Reading Edits to a Nanobody Against a DUF779 Domain Protein

The target is a DUF779 domain-containing protein from Betaproteobacteria. The binder is a nanobody, a single antibody domain that reaches its target mainly through three loops, CDR1, CDR2 and CDR3. Both chains are numbered sequentially from their first residue, not by an antibody scheme.

Target sequence: MAIQRVVASDAALNLINDLKLRHGELIFHQSGGCCDGSAPMCFAAGEFMLGDADILLGEIGNVPFYMSKSQYEYWKHTQLIIDAIPGNGGMFSLERPSGLRFITRSRLFTDEELSDL

Starting nanobody: QVQLVESGGGLVQAGDSLRLSCAASGRTYSIRLSGWFRQAPGKERERVASISSRTGSTDYADSVKGRFTISRDNAKRTLYLQMNTLKPEDTAVYYCAALADFNKEYWGQGTQVTVSS

Computed backbone of the complex, before any changes:
């Protein structure tokens, strides 16, 4: 059984589907420092260009989810759970006009899950 | 860090054109996306246009497509918004914005655009 490093709640999946209908192909990018305030951002594919320091963490709702290498070192022992809640999304994030925002929740992988990665 | 300063706002009549400028200073090499937002009284700040720093790819709000053009001059570190065929509904404070590495957000102070009928 493959353990995924990033997954999405039903609320996030519903928002992803709505954004695909309005904008076409999407990408997610989570970048930030070591502390609080990190949030995933959703862009139309091609609007946000990836750099050499970005890695593919996985997919949510068939949308690739990228993370900076520095963020990966911080999060690599946790499963990211992308949720959607009321609020203002990031300034350039596609969900901002909807009155919803993506957030990152997390849990530690179990020892068994880590061995399967 | 990045500093953004808008200019070019003013009072015009419906059908007129205006060109907004946004001068950027500081660590502008870290900017991945730039754009223009606007906020009318009592409303949430909305994205008007965006441009990718590396590719030049652009995106526009439906309400301004065909009338507004975002562009930039890398040598002058200046972002522009050409606003043609202005309508009273375009009346707002216009903000220059940038998204840099680590999803760091920068905003200008805003410039007022007023379109009389």
């Amino acid at each position: 059984m493959a353990i995924q490093r990033v997954v999405a709640s039903d609320a996030a999946l519903n928002l992803i589907n709505d954004l695909k209908l309005r904008h076409g192909e999407l990408i997610f990018h989570q970048s930030g420092g070591c502390c609080d305030g990190s949030a995933p951002m959703c862009f139309a594919a091609g609007e946000f260009m990836l750099g050499d320091a970005d890695i593919l963490l996985g997919e949510i709702g068939n949308v690739p989810f990228y993370m900076s290498k520095s963020q990966y070192e911080y999060w690599k022992h946790t499963q990211l759970i992308i949720d959607a809640i009321p609020g203002n999304g990031g300034m350039f994030s596609l969900e901002r006009p909807s009155g919803l925002r993506f957030i990152t929740r997390s849990r530690l992988f179990t020892d068994e899950e880590l061995s399967d990665l | 860090q990045v500093q953004l300063v808008e200019s070019g706002g003013g009072l015009v009549q419906a059908g007129d054109s205006l060109r907004l400028s946004c001068a950027a200073s500081g660590r502008t090499y870290s900017i991945r996306l730039s754009g223009w937002f606007r906020q009318a009284p009592g409303k949430e700040r909305e994205r008007v246009a965006s441009i990718s720093s590396r590719t030049g790819s652009t995106d526009y709000a439906d309400s301004v497509k065909g009338r507004f053009t975002i562009s930039r001059d890398n040598a002058k570190r200046t972002l522009y918004l050409q606003m043609n065929t202005l309508k009273p509904e375009d009346t707002a404070v216009y903000y220059c914005a940038a998204l840099a590495d680590f999803n760091k957000e920068y905003w200008g102070q805003g410039t007022q655009v007023t379109v009389s009928s």

The structures here are predicted, and each verdict on binding rests on how those predicted interfaces scored, not on any measurement.

In the starting model, the nanobody sat over a largely hydrophobic patch of the target. Leu33 in CDR1 and Leu99 in CDR3 both rested against the target's Phe43 and Phe92. Ala97 in CDR3 and the framework residue Phe37 touched target Met91 and Phe92, while Glu105 in CDR3 and framework Trp107 reached Met91 alone. Around this core the contacts were more polar. The binder's Arg32 formed a salt bridge with target Asp54 and lay against Phe48, and Ser50 in CDR2 hydrogen-bonded to target Glu47. Asp59, also in CDR2, sat near that same Glu47, two negative charges side by side. At the far end of CDR3, Phe102 and Asn103 met target Gly32 and Ser31. Each variant below was built on the parent sequence, meaning the best design up to that point.

1. Variant L33F, A97D, E105M: predicted affinity, a large loss. In the parent sequence, Leu33 touched target Phe43 and Phe92, Ala97 touched Met91 and Phe92, and Glu105 touched Met91. With all three edits in place, the model no longer settled on a reliable placement, so there were no new contacts to read. One likely contributor is Asp97, which would put a charge against the hydrophobic Met91 and Phe92, but the edits were not tested apart. The parent sequence stayed as it was.

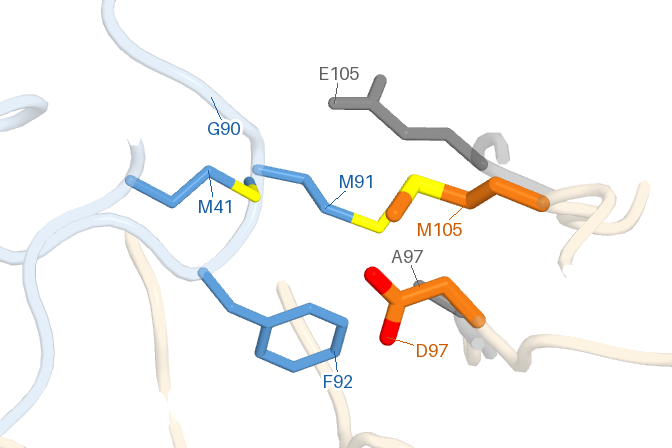
Edits E105M and A97D laid onto the parent's pose near target Met41, Gly90, Met91 and Phe92, with old side chains gray, new ones orange and target residues blue. Dashes in these pictures mark polar contacts in a single prediction; the discussion ignores those that don't recur across predictions.

2. In the event of L99G with E105F, affinity for the target would probably decrease, and by a wide margin. Both positions are in CDR3. Leu99 had been resting on target Phe43 and Phe92, and Glu105 on Met91. The variant again gave no dependable pose. Glycine has no side chain to offer the two phenylalanines, which may be part of the reason, though Phe105 could have contributed too. The parent sequence was kept.

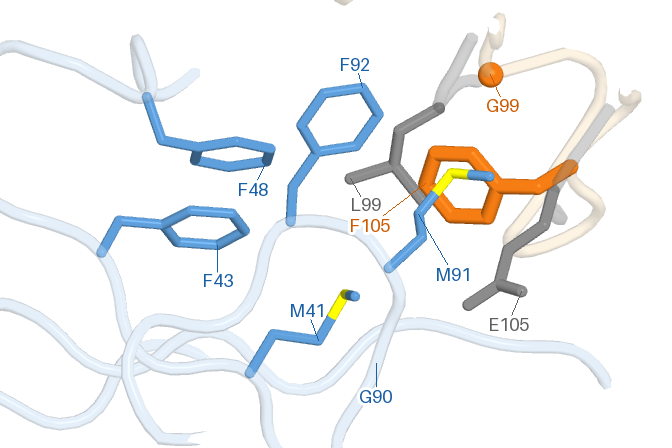
Edits E105F and L99G laid onto the parent's pose, with target Met41, Phe43, Phe48, Gly90, Met91 and Phe92.

3. F102E with E105I, and their predicted consequence for complex formation with the target: a gain. Phe102, near the tip of CDR3, had rested on target Gly32. Glu102 instead hydrogen-bonded to target Ser31, and its backbone paired with that of Gly33. Ile105 kept the contact with Met91 and added Phe92, while the unedited Leu99 now reached Phe48 as well. A plausible reading is that each side chain came to suit its surroundings better, polar beside the serine and hydrophobic beside the methionine and phenylalanine. The two edits share the credit. This variant became the parent sequence.

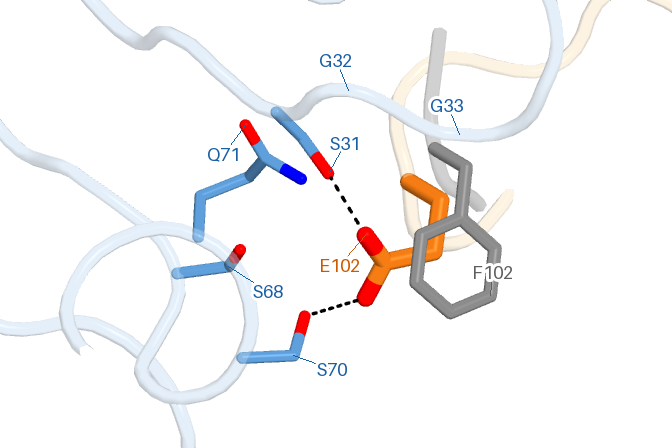
Edit F102E beside target Ser31, Gly32, Gly33, Ser68, Ser70 and Gln71.

4. T55I, applied to this binder, was predicted to yield a binder of the target equivalent to the parent sequence. Thr55 in CDR2 had hydrogen-bonded to the backbone of target Gly46. Isoleucine cannot make that bond through its side chain, and it only grazed the glycine. Nearby, Ser52 also lost its hydrogen bond to the backbone of Glu47. The contacts do not show why these losses cost so little. The edit was not carried forward.

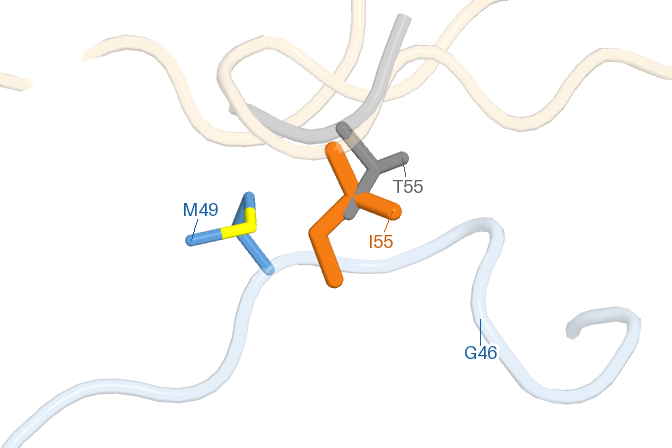
Edit T55I beside target Gly46 and Met49.

5. Variant S52A, I105L: predicted affinity, parity. Ser52 in CDR2 had hydrogen-bonded to the backbone of target Glu47 and rested against that residue; Ala52 kept only the touch. In CDR3, Leu105 held the same two partners as Ile105, target Met91 and Phe92, as might be expected of two hydrophobic side chains of similar size. Elsewhere, Arg47 lost a hydrogen bond to the backbone of Phe92, Ser50 lost its bond to Glu47, and Leu99 lost Phe48. The level result is therefore not fully explained. The parent sequence did not change.

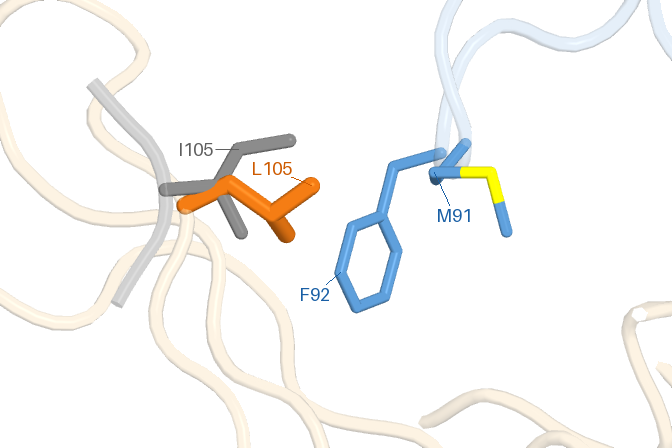
Edit I105L beside target Met91 and Phe92.

6. In the event of D59Y, affinity for the target would probably increase. Asp59, in CDR2, had sat close to target Glu47, where like charges repel. Tyr59 took away that negative charge and rested instead against target His23 and Leu94. The binder's Arg47 and Ser50 both gained contact with Phe92, and the backbone of Glu102 formed a hydrogen bond to Ser31. Relief from repulsion, together with the new aromatic contact, probably accounts for the gain. As the only edit, D59Y earns the credit, and it entered the parent sequence.

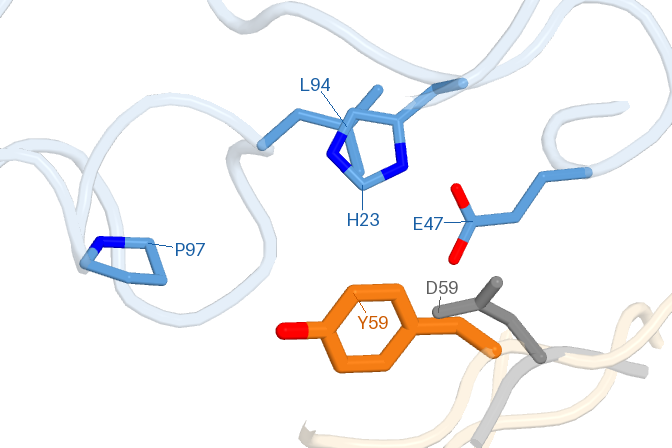
Edit D59Y beside target His23, Glu47, Leu94 and Pro97.

7. L99I and its predicted consequence for complex formation with the target: a loss. By now Leu99 touched three target phenylalanines, Phe43, Phe48 and Phe92. Ile99 kept only Phe92. Glu102 also lost both of its hydrogen bonds to Ser31, and Ile105 lost contact with Asp36. Isoleucine is just as hydrophobic as leucine, so the difference probably lies in shape, since its branch sits nearer the backbone. The parent sequence kept Leu99.

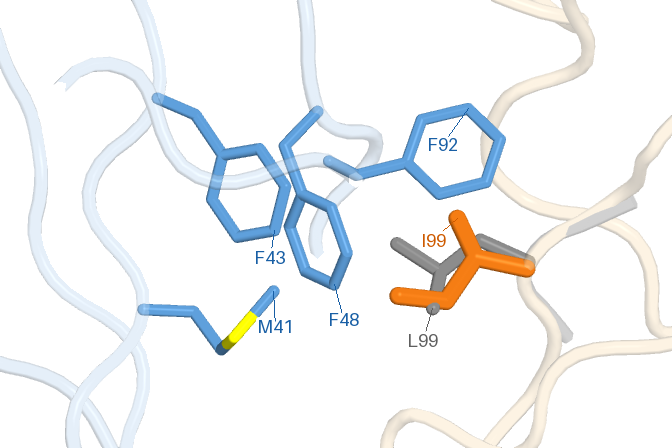
Edit L99I beside target Met41, Phe43, Phe48 and Phe92.

8. L33S, S34T and S57N, applied together to this binder, were predicted to yield a looser binder of the target. In CDR1, Leu33 had touched target Phe43, Glu47 and Phe92, while Ser33 held only Phe92. Thr34, like Ser34 before it, merely brushed Phe92. In CDR2, Asn57 gained a hydrogen bond to the backbone of Ala45 and a contact with Gly46. Arg32 also gained contacts with Met49, but Glu102 lost its hydrogen bonds to Ser31. The small, polar Ser33 may have left the hydrophobic patch poorly covered, although the three edits cannot be separated. None was kept.

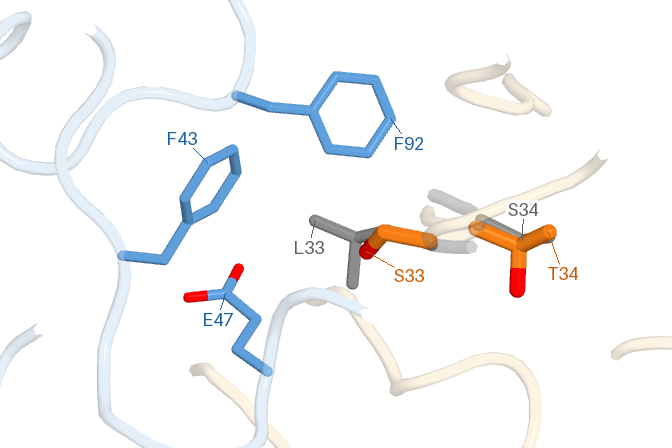
Edits L33S and S34T beside target Phe43, Glu47 and Phe92.

9. Variant L99F, I105F: predicted affinity, a large loss. Both CDR3 positions stayed hydrophobic. Phe99 still touched target Phe43, Phe48 and Phe92, and Phe105 still touched Met91 and Phe92, giving up only Asp36. Glu102, however, lost both hydrogen bonds to Ser31. These changes look too modest for so large a drop. Two bulky rings may have crowded the loop, but that is only an inference, and neither edit was tried alone here. The parent sequence remained.

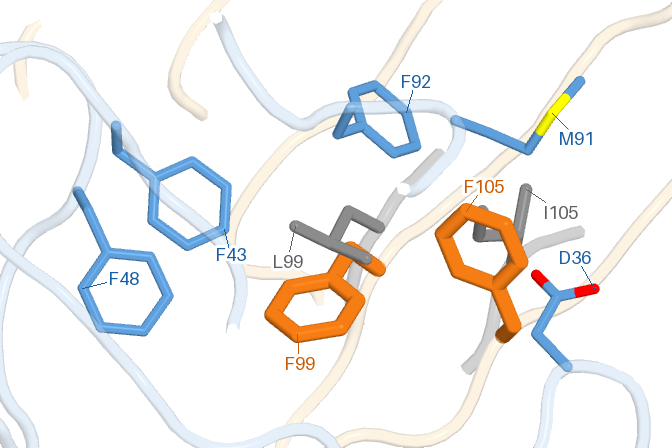
Edits I105F and L99F beside target Asp36, Phe43, Phe48, Met91 and Phe92.

10. In the event of L33I, S57Y and D101R together, affinity for the target would probably increase. Ile33 kept all of Leu33's contacts, with target Phe43, Glu47 and Phe92. Ser57 had only skimmed Gly46 and Glu47, whereas Tyr57 lay firmly against Ala44, Gly46 and Glu47. Position 101, in CDR3, had no lasting target contact before or after. Some contacts were lost: Ser50 with Glu47, Leu99 with Phe48, and Glu102 with Ser70. The larger, aromatic Tyr57 is the most visible new contact, but the gain belongs to the set. All three edits entered the parent sequence.

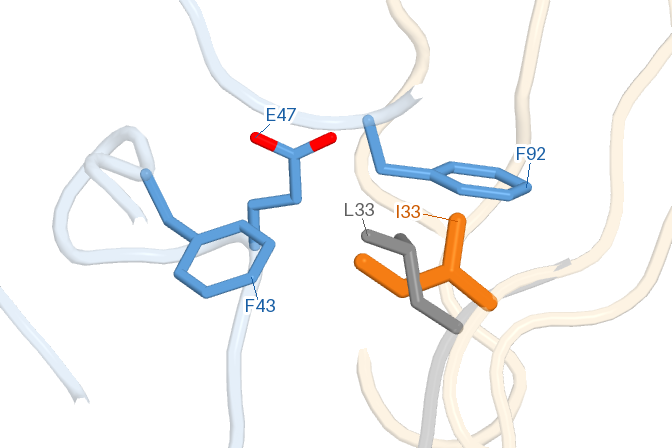
Edit L33I beside target Phe43, Glu47 and Phe92.

11. N103L and its predicted consequence for complex formation with the target: no real difference. Asn103 in CDR3 had hydrogen-bonded to target His29 and touched Ser31 and Gly37. Leu103 gave up the hydrogen bond but rested against His29, Ser31, Phe43 and Phe48. Leu99 regained Phe48, while Tyr57 lost Gly46 and the backbone of Glu102 lost its bond to Ser31. Polar contact seems to have been exchanged for hydrophobic contact at about equal value. Asn103 stayed.

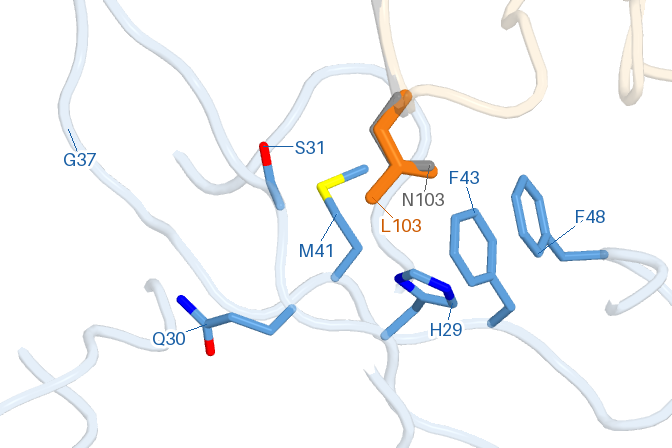
Edit N103L beside target His29, Gln30, Ser31, Gly37, Met41, Phe43 and Phe48.

12. S52K with I105L, applied to this binder, was predicted to yield a much looser binder of the target. Lys52 appeared well connected: it hydrogen-bonded to the backbones of target Gly46 and Phe48 and touched Glu47, Phe48 and Met49. Leu105 kept Met91 and Phe92. Yet Thr55 lost its hydrogen bond to Gly46, and Tyr57 lost Ala44. The long lysine may have disturbed its CDR2 neighbors, but the contacts do not account for so large a loss. I105L had been harmless alongside S52A, so S52K is the likelier culprit, not a proven one. The parent sequence stood.

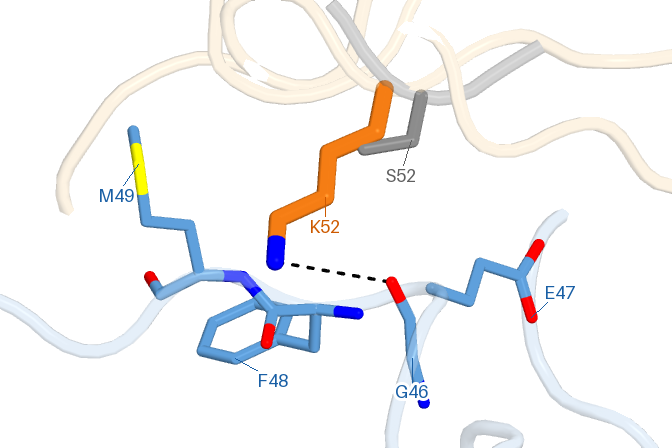
Edit S52K beside target Gly46, Glu47, Phe48 and Met49.

13. Variant R54K: predicted affinity, parity. Arg54 in CDR2 rested against target Met49, and Lys54 did the same. Both side chains are long and positively charged, which probably explains why the exchange made so little difference. Arg54 was retained.

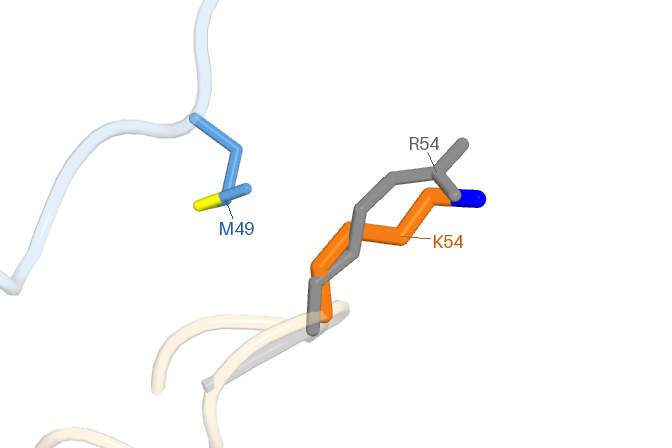
Edit R54K beside target Met49.

14. In the event of R32L, S52R and Y57D together, affinity for the target would probably decrease sharply. Arg32 had touched target Phe48 and bridged to Asp54, Ser52 had bonded to the backbone of Glu47, and Tyr57 had covered Ala44, Gly46 and Glu47. The variant had no trustworthy pose. Asp57 would bring a negative charge toward Glu47, a likely source of repulsion, but the three edits were not separated. The parent sequence was unchanged.

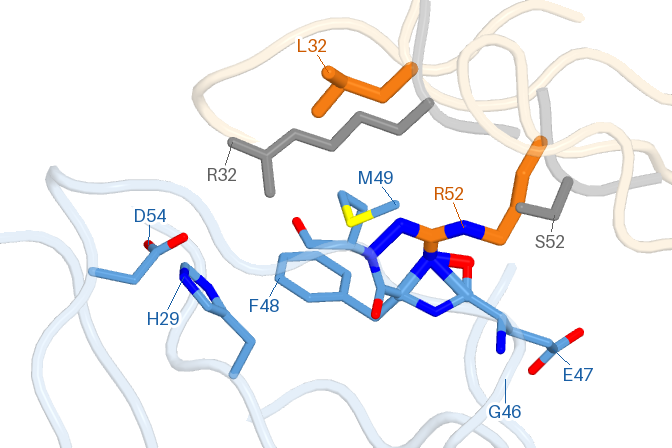
Edits S52R and R32L beside target His29, Gly46, Glu47, Phe48, Met49 and Asp54.

15. A97L with I105R, and their predicted consequence for complex formation with the target: a large loss. Ala97 had touched target Phe92, and Ile105 had touched Met91 and Phe92. With both CDR3 edits made, the model found no convincing placement. Leucine is much larger than alanine and may not have fitted at position 97, though Arg105 could equally be to blame. Neither edit was kept.

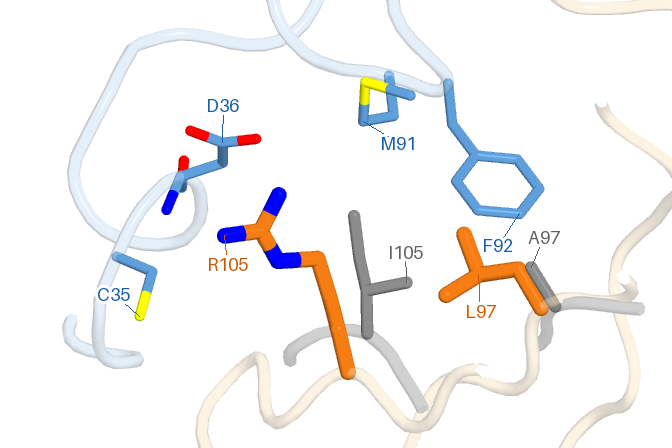
Edits I105R and A97L laid onto the parent's pose, with target Cys35, Asp36, Met91 and Phe92.

16. A100D, applied to this binder, was predicted to yield a tighter binder of the target. Ala100 in CDR3 had no lasting target contact, and Asp100 did no more than graze Phe48. Its neighbor Leu99 regained Phe48, while Tyr57 lost Gly46. The edit stood alone, so the gain is its own, but these small shifts explain it only in part. A100D entered the parent sequence.

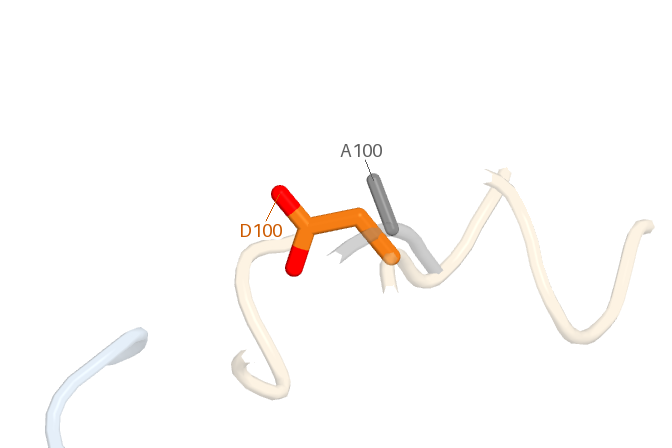
Edit A100D in CDR3, with no target residue close enough to be drawn.

That last variant was the best design overall, predicted to bind far better than the starting nanobody. It carries L33I, S57Y, D59Y, A100D, D101R, F102E and E105I.

Final nanobody: QVQLVESGGGLVQAGDSLRLSCAASGRTYSIRISGWFRQAPGKERERVASISSRTGYTYYADSVKGRFTISRDNAKRTLYLQMNTLKPEDTAVYYCAALDRENKIYWGQGTQVTVSS

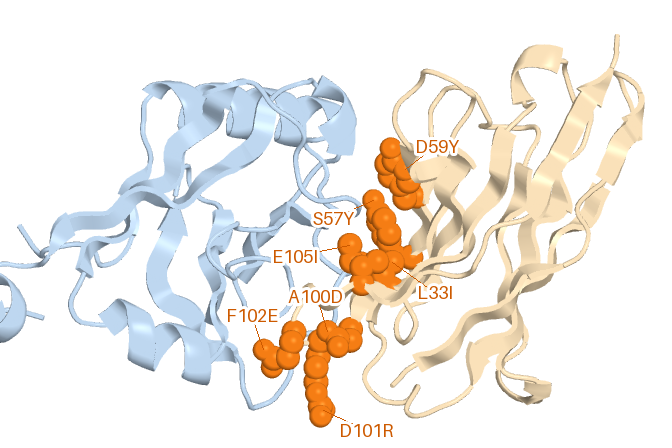
The whole final complex, with the target pale blue, the binder pale orange and the side chains that differ from the start shown as orange spheres.

What this target wants, as far as the predictions go, is a hydrophobic center with a polar rim. The center is the target's Phe43, Phe48, Met91 and Phe92. Against it, the predictions favor leucine at 99, where isoleucine alone was worse and glycine and phenylalanine appeared in failed combinations. They favor leucine or isoleucine at 33, and isoleucine at 105, with leucine a possible substitute. Position 97 seems best kept as small as alanine, since both aspartate and leucine there came with large losses, always in company.

At the rim, Glu102 suits target Ser31 and Gly33, though it arrived together with Ile105. Near target Glu47, tyrosine at 59 has the clearest support, and tyrosine at 57 looks helpful but was never isolated. Position 52 appears to need a small side chain, as lysine and arginine both featured in large losses. Positions 54, 55 and 103 tolerated the single edits tried. Asp100 helped for reasons the contacts only hint at.

The things to avoid are negative charge beside Glu47, small or polar side chains facing the phenylalanines, and extra bulk in the middle of CDR3. Each remains a modelled preference until binding is measured.